# Side-chain choices in a minibinder against a DUF3108 protein

The target was a DUF3108 domain-containing protein from Porphyromonas. Its binding site combined a hydrophobic helix near the N-terminus with strands and loops bearing both nonpolar and charged side chains.

Target sequence: MRKFIYAIMGLFISLASSAQAFLPTDPIGTTLQYEVTKRDTVTNSYYVLKGLKKSPQGLWMEVEIKGSLKDKKGERVVLKILHKPNALAMDIGRLITDAIEMDKEAAEKLQASAKGELLSIPLQNTNDKLPLEKSKIYIKVSRIITVSINMGWKEKAIVGRETLDLPIGKYETFVMKGRVHVDFGIGILRKGIDINYTFWIAPGVGVVKYERKAMDSKETCRLVKKILPQS

The binder was a helical miniprotein of 79 residues that met the site mainly through its third helix.

Starting binder sequence: GKEELKRRQKEIKRIANAADTPRKIAKQMLRFKRLAREAKDEDIKFLYILAYFYLGIVLLFHIVFSEQGDEAEELLKQV

Predicted complex (target, then binder):
């Protein structure tokens, strides 16, 4: 039960975490420090660039998320984010299948597959209509129990511009607001939730701030430092 | 039989939909876990197992998106 729940937790965390400010030219080991405010608590989150893989679709970035720079065993959340000139994109289904495969106990009990599109966030201010991508994930928890998960953008629009004065520096941003619908089903039982995002995106930099609202909770995340690796 | 299975499904949906706080969710998860262990009929046992997993995912929504998320996470360890 708990391993299954933690695998799905990665799903809900990952879309906001695809909101990052790595450049294609950043050396491996580059670290972004984000300040996270949630439930009146302020913490740090560290995104570490672990790998870069060129592909026909763009540049796959492997990003590890840590709660502390000194955490060597740290987080099990490792994301694969596709960097394209005009968008960051996340394969939500692959995140789940990769998380299951990396955990040997889960891999013996869980099978996951996914269909659909990569969910994306724009990197350039544009008048073009933004795509409303959808993904469907199936997780076989036992021989007879399958969880179905639908996740997709229901709304996604650039709504304005804003100058942000962050600890790392001053950024001219455009603001994207969107609504993701997530629903899951097990047999006759179904539940859905809407997640409202706001992203502040600096062209040539990436996502420097986001807000995420769902149920009665709000999470705010802002870029405070970029740390280059030692040679 | 078939009519009893439908009655159990309807009752499980009612209980699951009423569990709208982490404490209520965890309480019903423990109840469904016990009922699944004790059930003799394999179809009824299966319904309770499904309800347990379903409420586990609902509890996850509270862990991630609720002001009661810390309590919800602690409760997950107990179910």

Each variant was made from the parent sequence, meaning the best design up to that point, and compared with it. All structures were predicted, and every binding outcome was computed from them rather than measured.

## The end of helix 3 and the flanking helices

The F65→I, E67→K variant was dropped, as it was predicted to bind far worse. Binder F65 had nestled among target F12, I193, I195, R212, A214 and M215. Isoleucine lost F12, I195 and R212, along with a backbone hydrogen bond to target S217. Binder K67 kept the existing contacts with target D216, so the smaller side chain at 65 seemed the likelier cause.

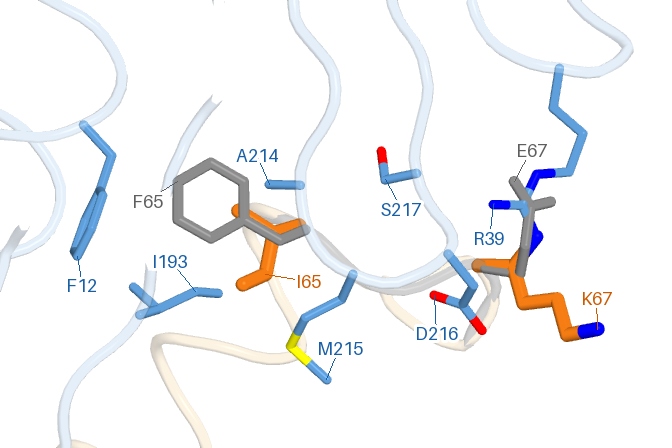
Binder F65→I and E67→K near target F12, I193 and D216, with old side chains gray, new ones orange and target residues blue. The close-ups each come from a single predicted structure, whose polar contacts are dashed; only those that persist from model to model count as bonds in the text.

Carrying F65→Y, the binder was essentially unchanged in predicted binding, and the parent sequence stayed. Tyrosine preserved the ring's contacts and added a hydrogen bond to the backbone of target F12. The pocket apparently had room for a hydroxyl without rewarding it.

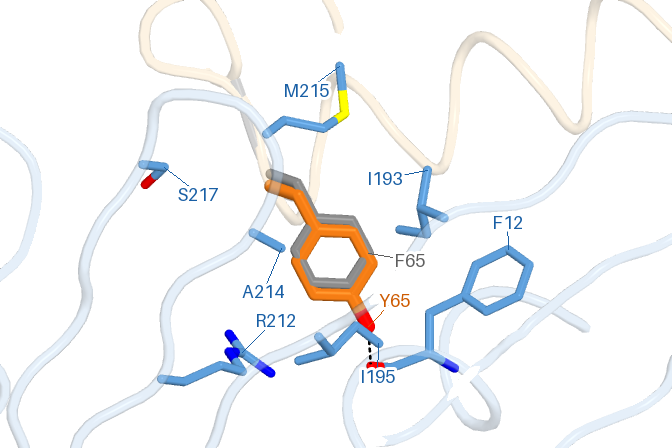
Binder F65→Y among target F12, I193, I195 and R212.

With E67→F, the modelled binder appeared to bind less tightly, and the substitution was discarded. This loop position kept its backbone hydrogen bond to target D216 and now also touched target R39. The contacts did not explain the decline, though a purely nonpolar ring may have suited these charged neighbours poorly.

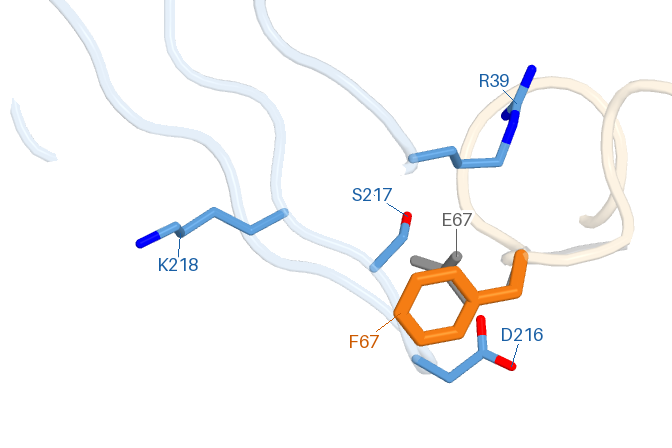
Binder E67→F beside target R39 and D216.

For K13→I with E73→N, the predicted binding outlook was neutral, and neither was kept. In helix 1, lysine had rested against target I188 and L189, which isoleucine only grazed. In helix 4, asparagine brushed target Y6, where glutamate had lacked a steady partner. Both positions seemed peripheral.

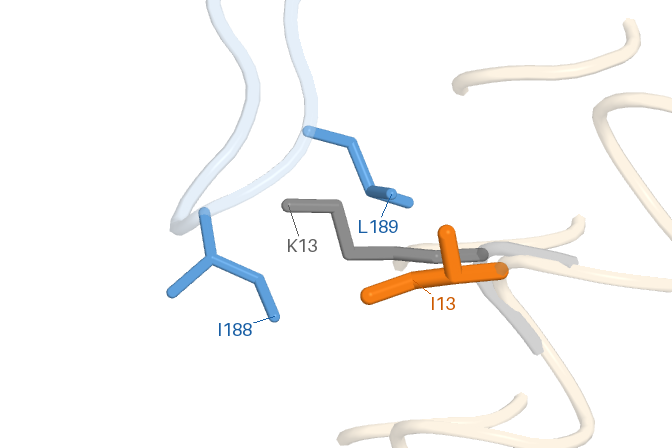
Binder K13→I near target I188 and L189.

Under Y52→N, F65→W and S66→H, predicted binding was impaired, so the parent sequence stood. Asparagine gave up contact with target M1, and tryptophan, despite its size, no longer reached target F12. Histidine exchanged a backbone hydrogen bond to target R39 for contacts with target M215 and D216. Any of these changes could have contributed.

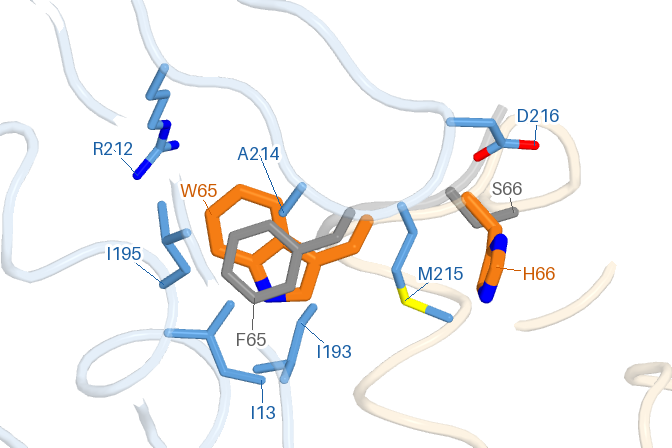
Binder F65→W and S66→H near target I193, M215 and D216.

## Along helix 3 and into the following loop

The L50→Q variant was predicted to bind better and became the parent sequence. Like leucine, glutamine lay against target I145 and I186, but its amide also formed a hydrogen bond to the backbone of target I144. That bond probably explained the gain: even a hydrophobic patch can offer backbone groups to a polar side chain of suitable length.

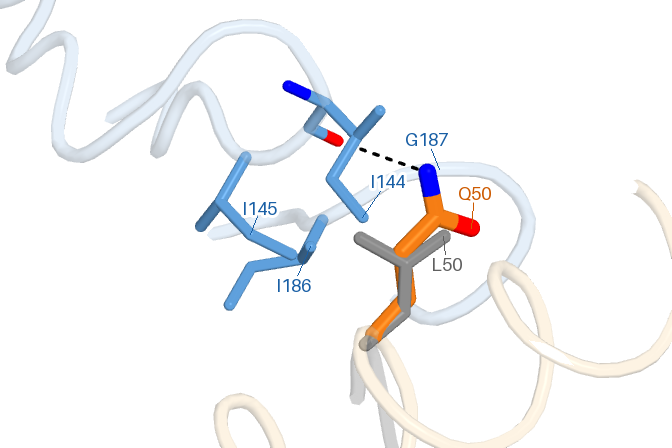
Binder L50→Q beside target I144, I145 and I186.

Carrying L60→Y, the binder was about level with the parent sequence in computed binding, and leucine stayed. Tyrosine held on to I5 and M9 of the target helix but traded I8 and F12 for Y6. The larger side chain seemed merely to redistribute contact.

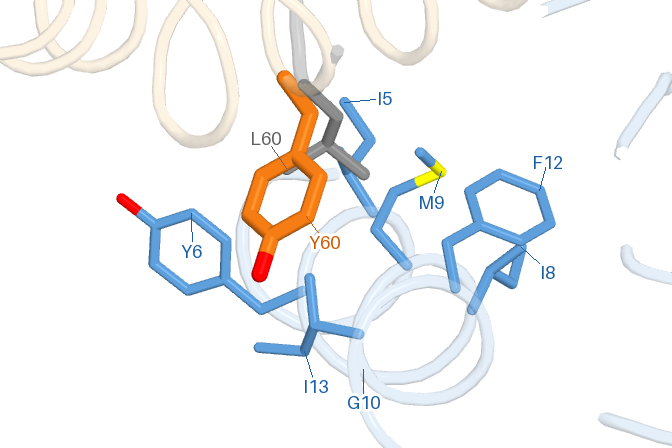
Binder L60→Y against target I5, Y6, I8, M9 and F12.

With Y54→I and L76→V, the binder was predicted to bind less tightly, and both were set aside. Valine still touched target I5, whereas isoleucine lost target F184 and the hydrogen bond to the backbone of target R190. Binder Q50 also lost its bond to target I144. Removing the ring may therefore have unsettled neighbouring contacts too.

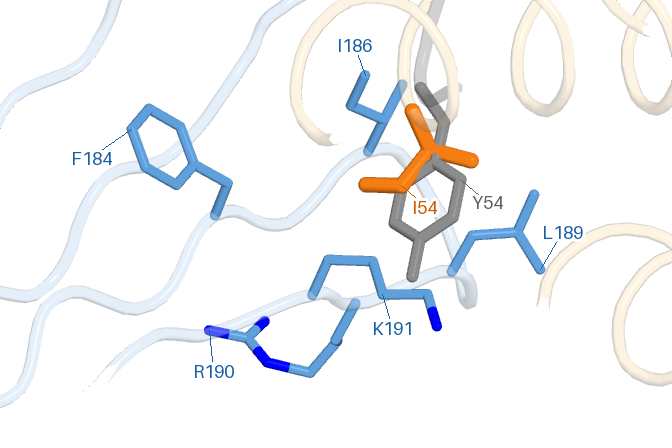
Binder Y54→I near target F184, L189, R190 and K191.

For E67→Y, the computed outlook was neutral, so glutamate remained. Tyrosine added contacts with target K38 and S217 and a hydrogen bond to the backbone of target K218, while binder V64 lost its backbone bond to target K38. The hydroxyl might explain why this ring was tolerated where phenylalanine was not, although the parent sequences differed.

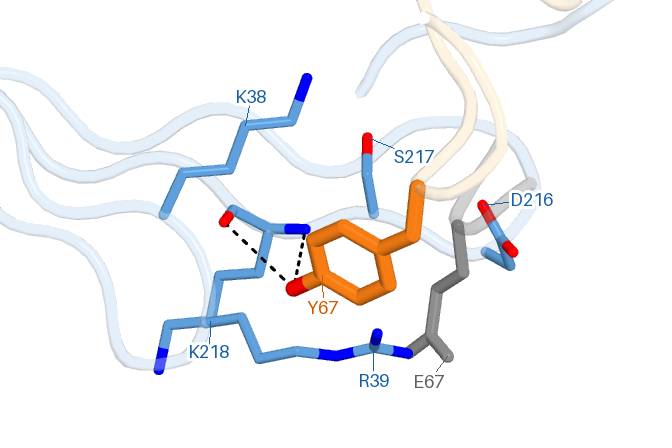
Binder E67→Y among target K38, R39, D216 and K218.

Under F61→A and V64→E, predicted binding improved, and both entered the parent sequence. Alanine kept target F12 but gave up F184, K191 and I193. Valine had offered only a backbone hydrogen bond to target K38. Glutamate retained it, formed salt bridges with target K38 and R212, and lay along target M9, F12 and I13. The charge pairing plausibly outweighed repulsion from nearby target E219, though neither substitution was tested alone.

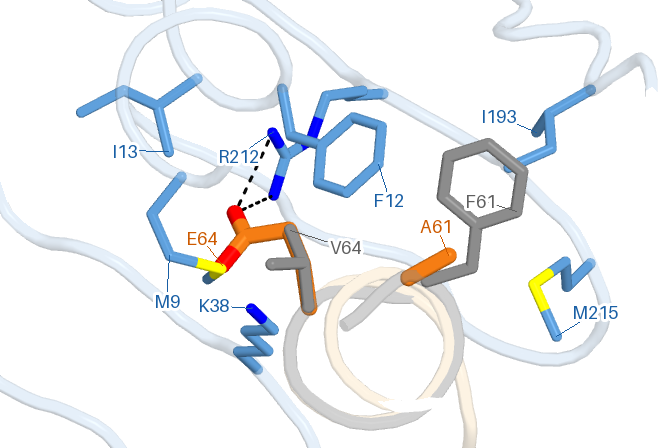
Binder V64→E and F61→A near target F12, K38, I193 and R212.

The F53→S, Y54→E, E64→R variant was rejected, with far worse predicted binding. Serine scarcely reached the nonpolar patch around target M1, F4 and V141. Glutamate at 54 found backbone hydrogen bonds but lost target I186, R190 and K191. Arginine paired with target E219, yet faced the positive target residues K38 and R212 in place of the former salt bridges. Lost aromatic packing and charge repulsion may both have mattered.

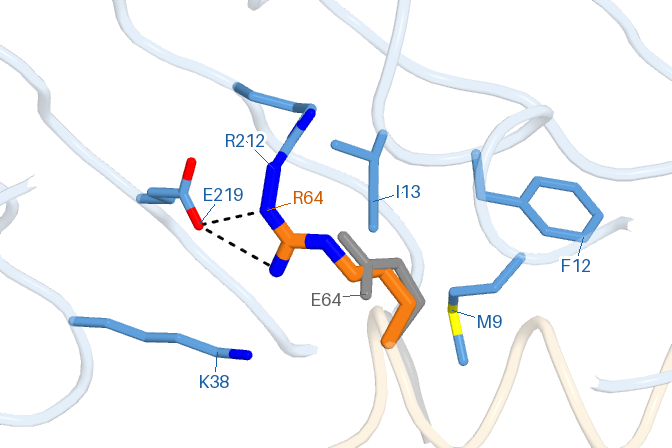
Binder E64→R near target K38, R212 and E219.

## The hydrophobic face of helix 3

Carrying I12→A, F46→I and Y54→F, the binder improved in predicted binding, and all three were carried forward. Alanine largely withdrew from target L189, while isoleucine maintained contact with target I144. Phenylalanine gave up the hydrogen bond to target R190 but kept the ring's neighbours and added target G185. Binder L47 also met target I188. The tyrosine hydroxyl thus seemed dispensable, but the gain belonged to the set as a whole.

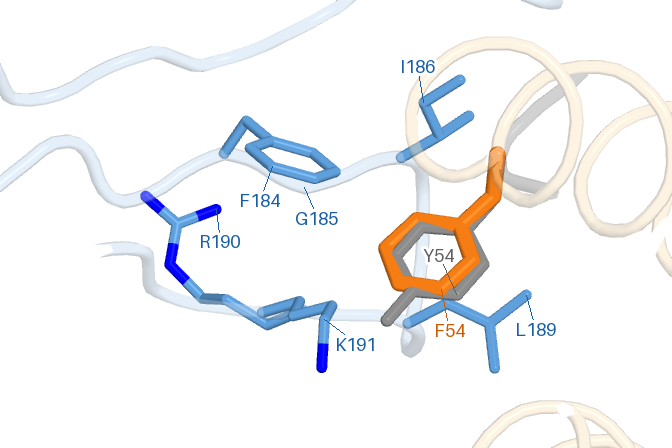
Binder Y54→F against target F184, G185, I186 and L189.

With A61→Y, the modelled binder appeared to bind about as tightly, and alanine was retained. Tyrosine reached beyond target F12 to K191, I193 and M215, but binder E64 lost target F12 and binder F65 lost target M215. Filling this space may simply have taken contacts from the neighbours.

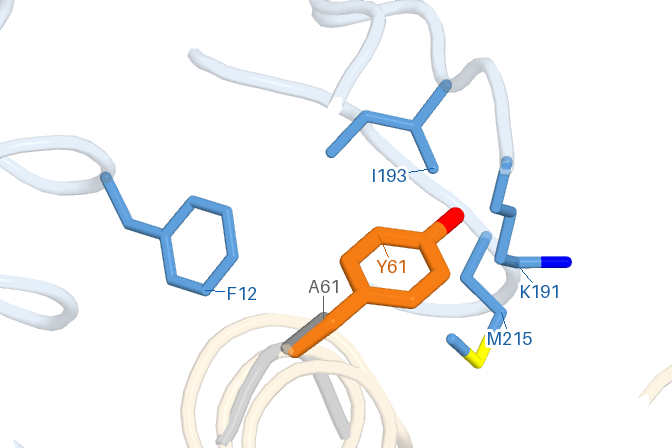
Binder A61→Y among target F12, K191, I193 and M215.

For H62→V with F65→V, the predicted outlook was negative, and the pair was dropped. Position 62 lost its contact with target M215. Valine at 65 touched target I193 but lost F12, I195, R212 and the backbone bonding to S217. This echoed the earlier isoleucine and suggested that short, branched side chains could not span the pocket.

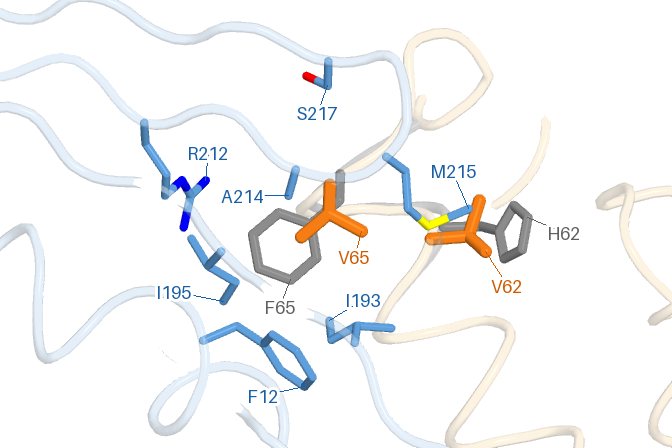
Binder F65→V and H62→V near target F12, I195, R212 and M215.

Under A51→W, F53→Y and F54→W, computed binding was severely impaired, and none was kept. Binder W51 settled against target L189, and binder Y53 exchanged target I145 for V141. Binder W54 lost target F184, G185, I186 and R190, while helix 1 lost contacts with target I188 and L189. The combined bulk probably prevented a close fit.

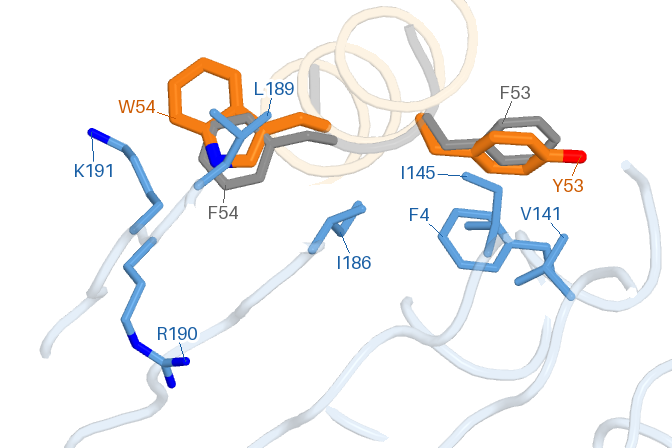
Binder F54→W and F53→Y near target F4, V141, I186 and L189.

The Q50→D, F54→L, L60→I variant was predicted to bind worse and was discarded. Aspartate, shorter than glutamine and lacking its amide donor, lost target I145 and the hydrogen bond to target I144. Leucine lost target F184, G185 and R190. Isoleucine kept the contacts at 60 and added target F12, making the other two substitutions the likelier causes.

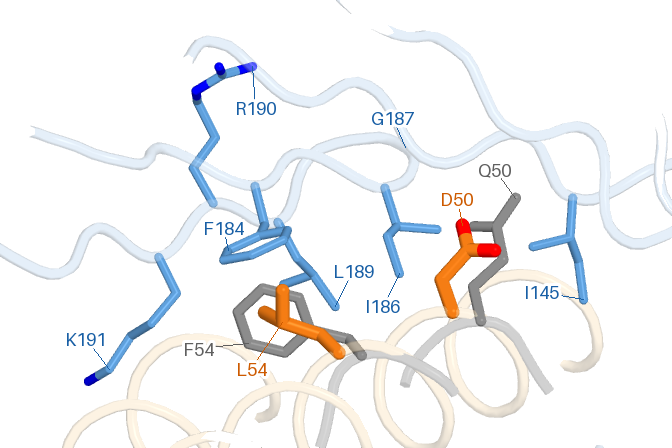
Binder F54→L and Q50→D near target I145, F184 and I186.

Carrying F53→H and V58→R, the binder was about unchanged in predicted binding, and the parent sequence stayed. Histidine kept target I145 but lost M1 and F4. Arginine touched target F184 and K191 as valine had, perhaps through its long aliphatic stem. The contacts did not show why the losses cost so little.

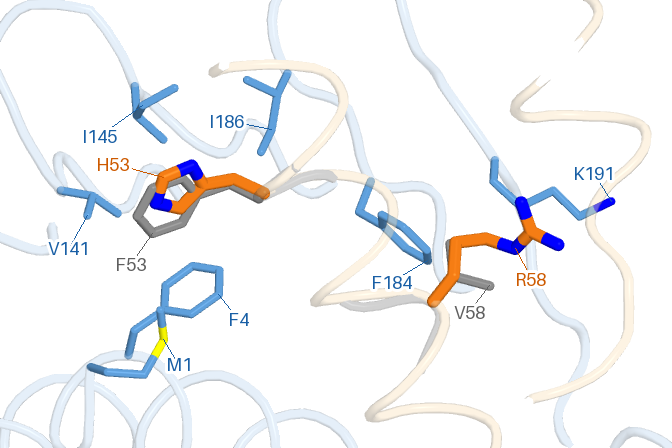
Binder F53→H and V58→R near target F4, I145, F184 and K191.

## The interface as a whole

The best design carried I12→A, F46→I, L50→Q, Y54→F, F61→A and V64→E. It was predicted to bind far better than the start, with a confidently modelled interface.

Final binder sequence: GKEELKRRQKEAKRIANAADTPRKIAKQMLRFKRLAREAKDEDIKILYIQAYFFLGIVLLAHIEFSEQGDEAEELLKQV

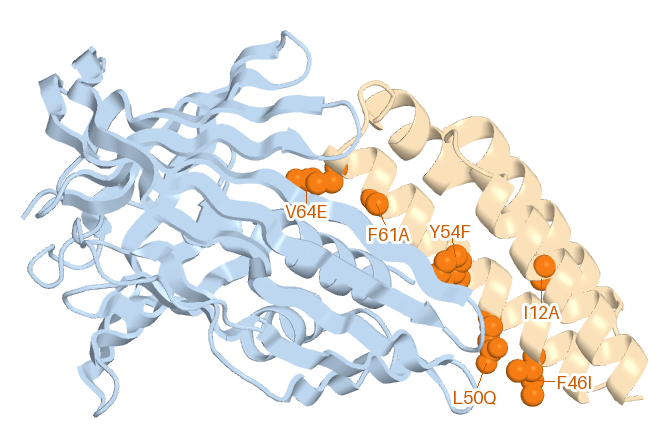
The final complex, with the target pale blue, the binder pale orange and side chains that differ from the start as orange spheres.

The predictions favored a largely hydrophobic helix 3 with well-placed polar groups. Binder position 50 suited glutamine, which reached the backbone of target I144, and position 64 suited glutamate, paired with target K38 and R212. Six-membered rings fared best at binder positions 54 and 65: phenylalanine beside target F184, and phenylalanine or tyrosine between target F12 and I195. Binder I57, never varied, and L60 covered the target helix, while position 61 needed no large side chain.

The predictions disfavored phenylalanine at binder position 67. They also went against variants with aliphatic residues or tryptophan at 54 or 65, acidic residues at 50 or 54, arginine at 64, or crowded bulk across 51 to 54, although these cautions rested on combined substitutions.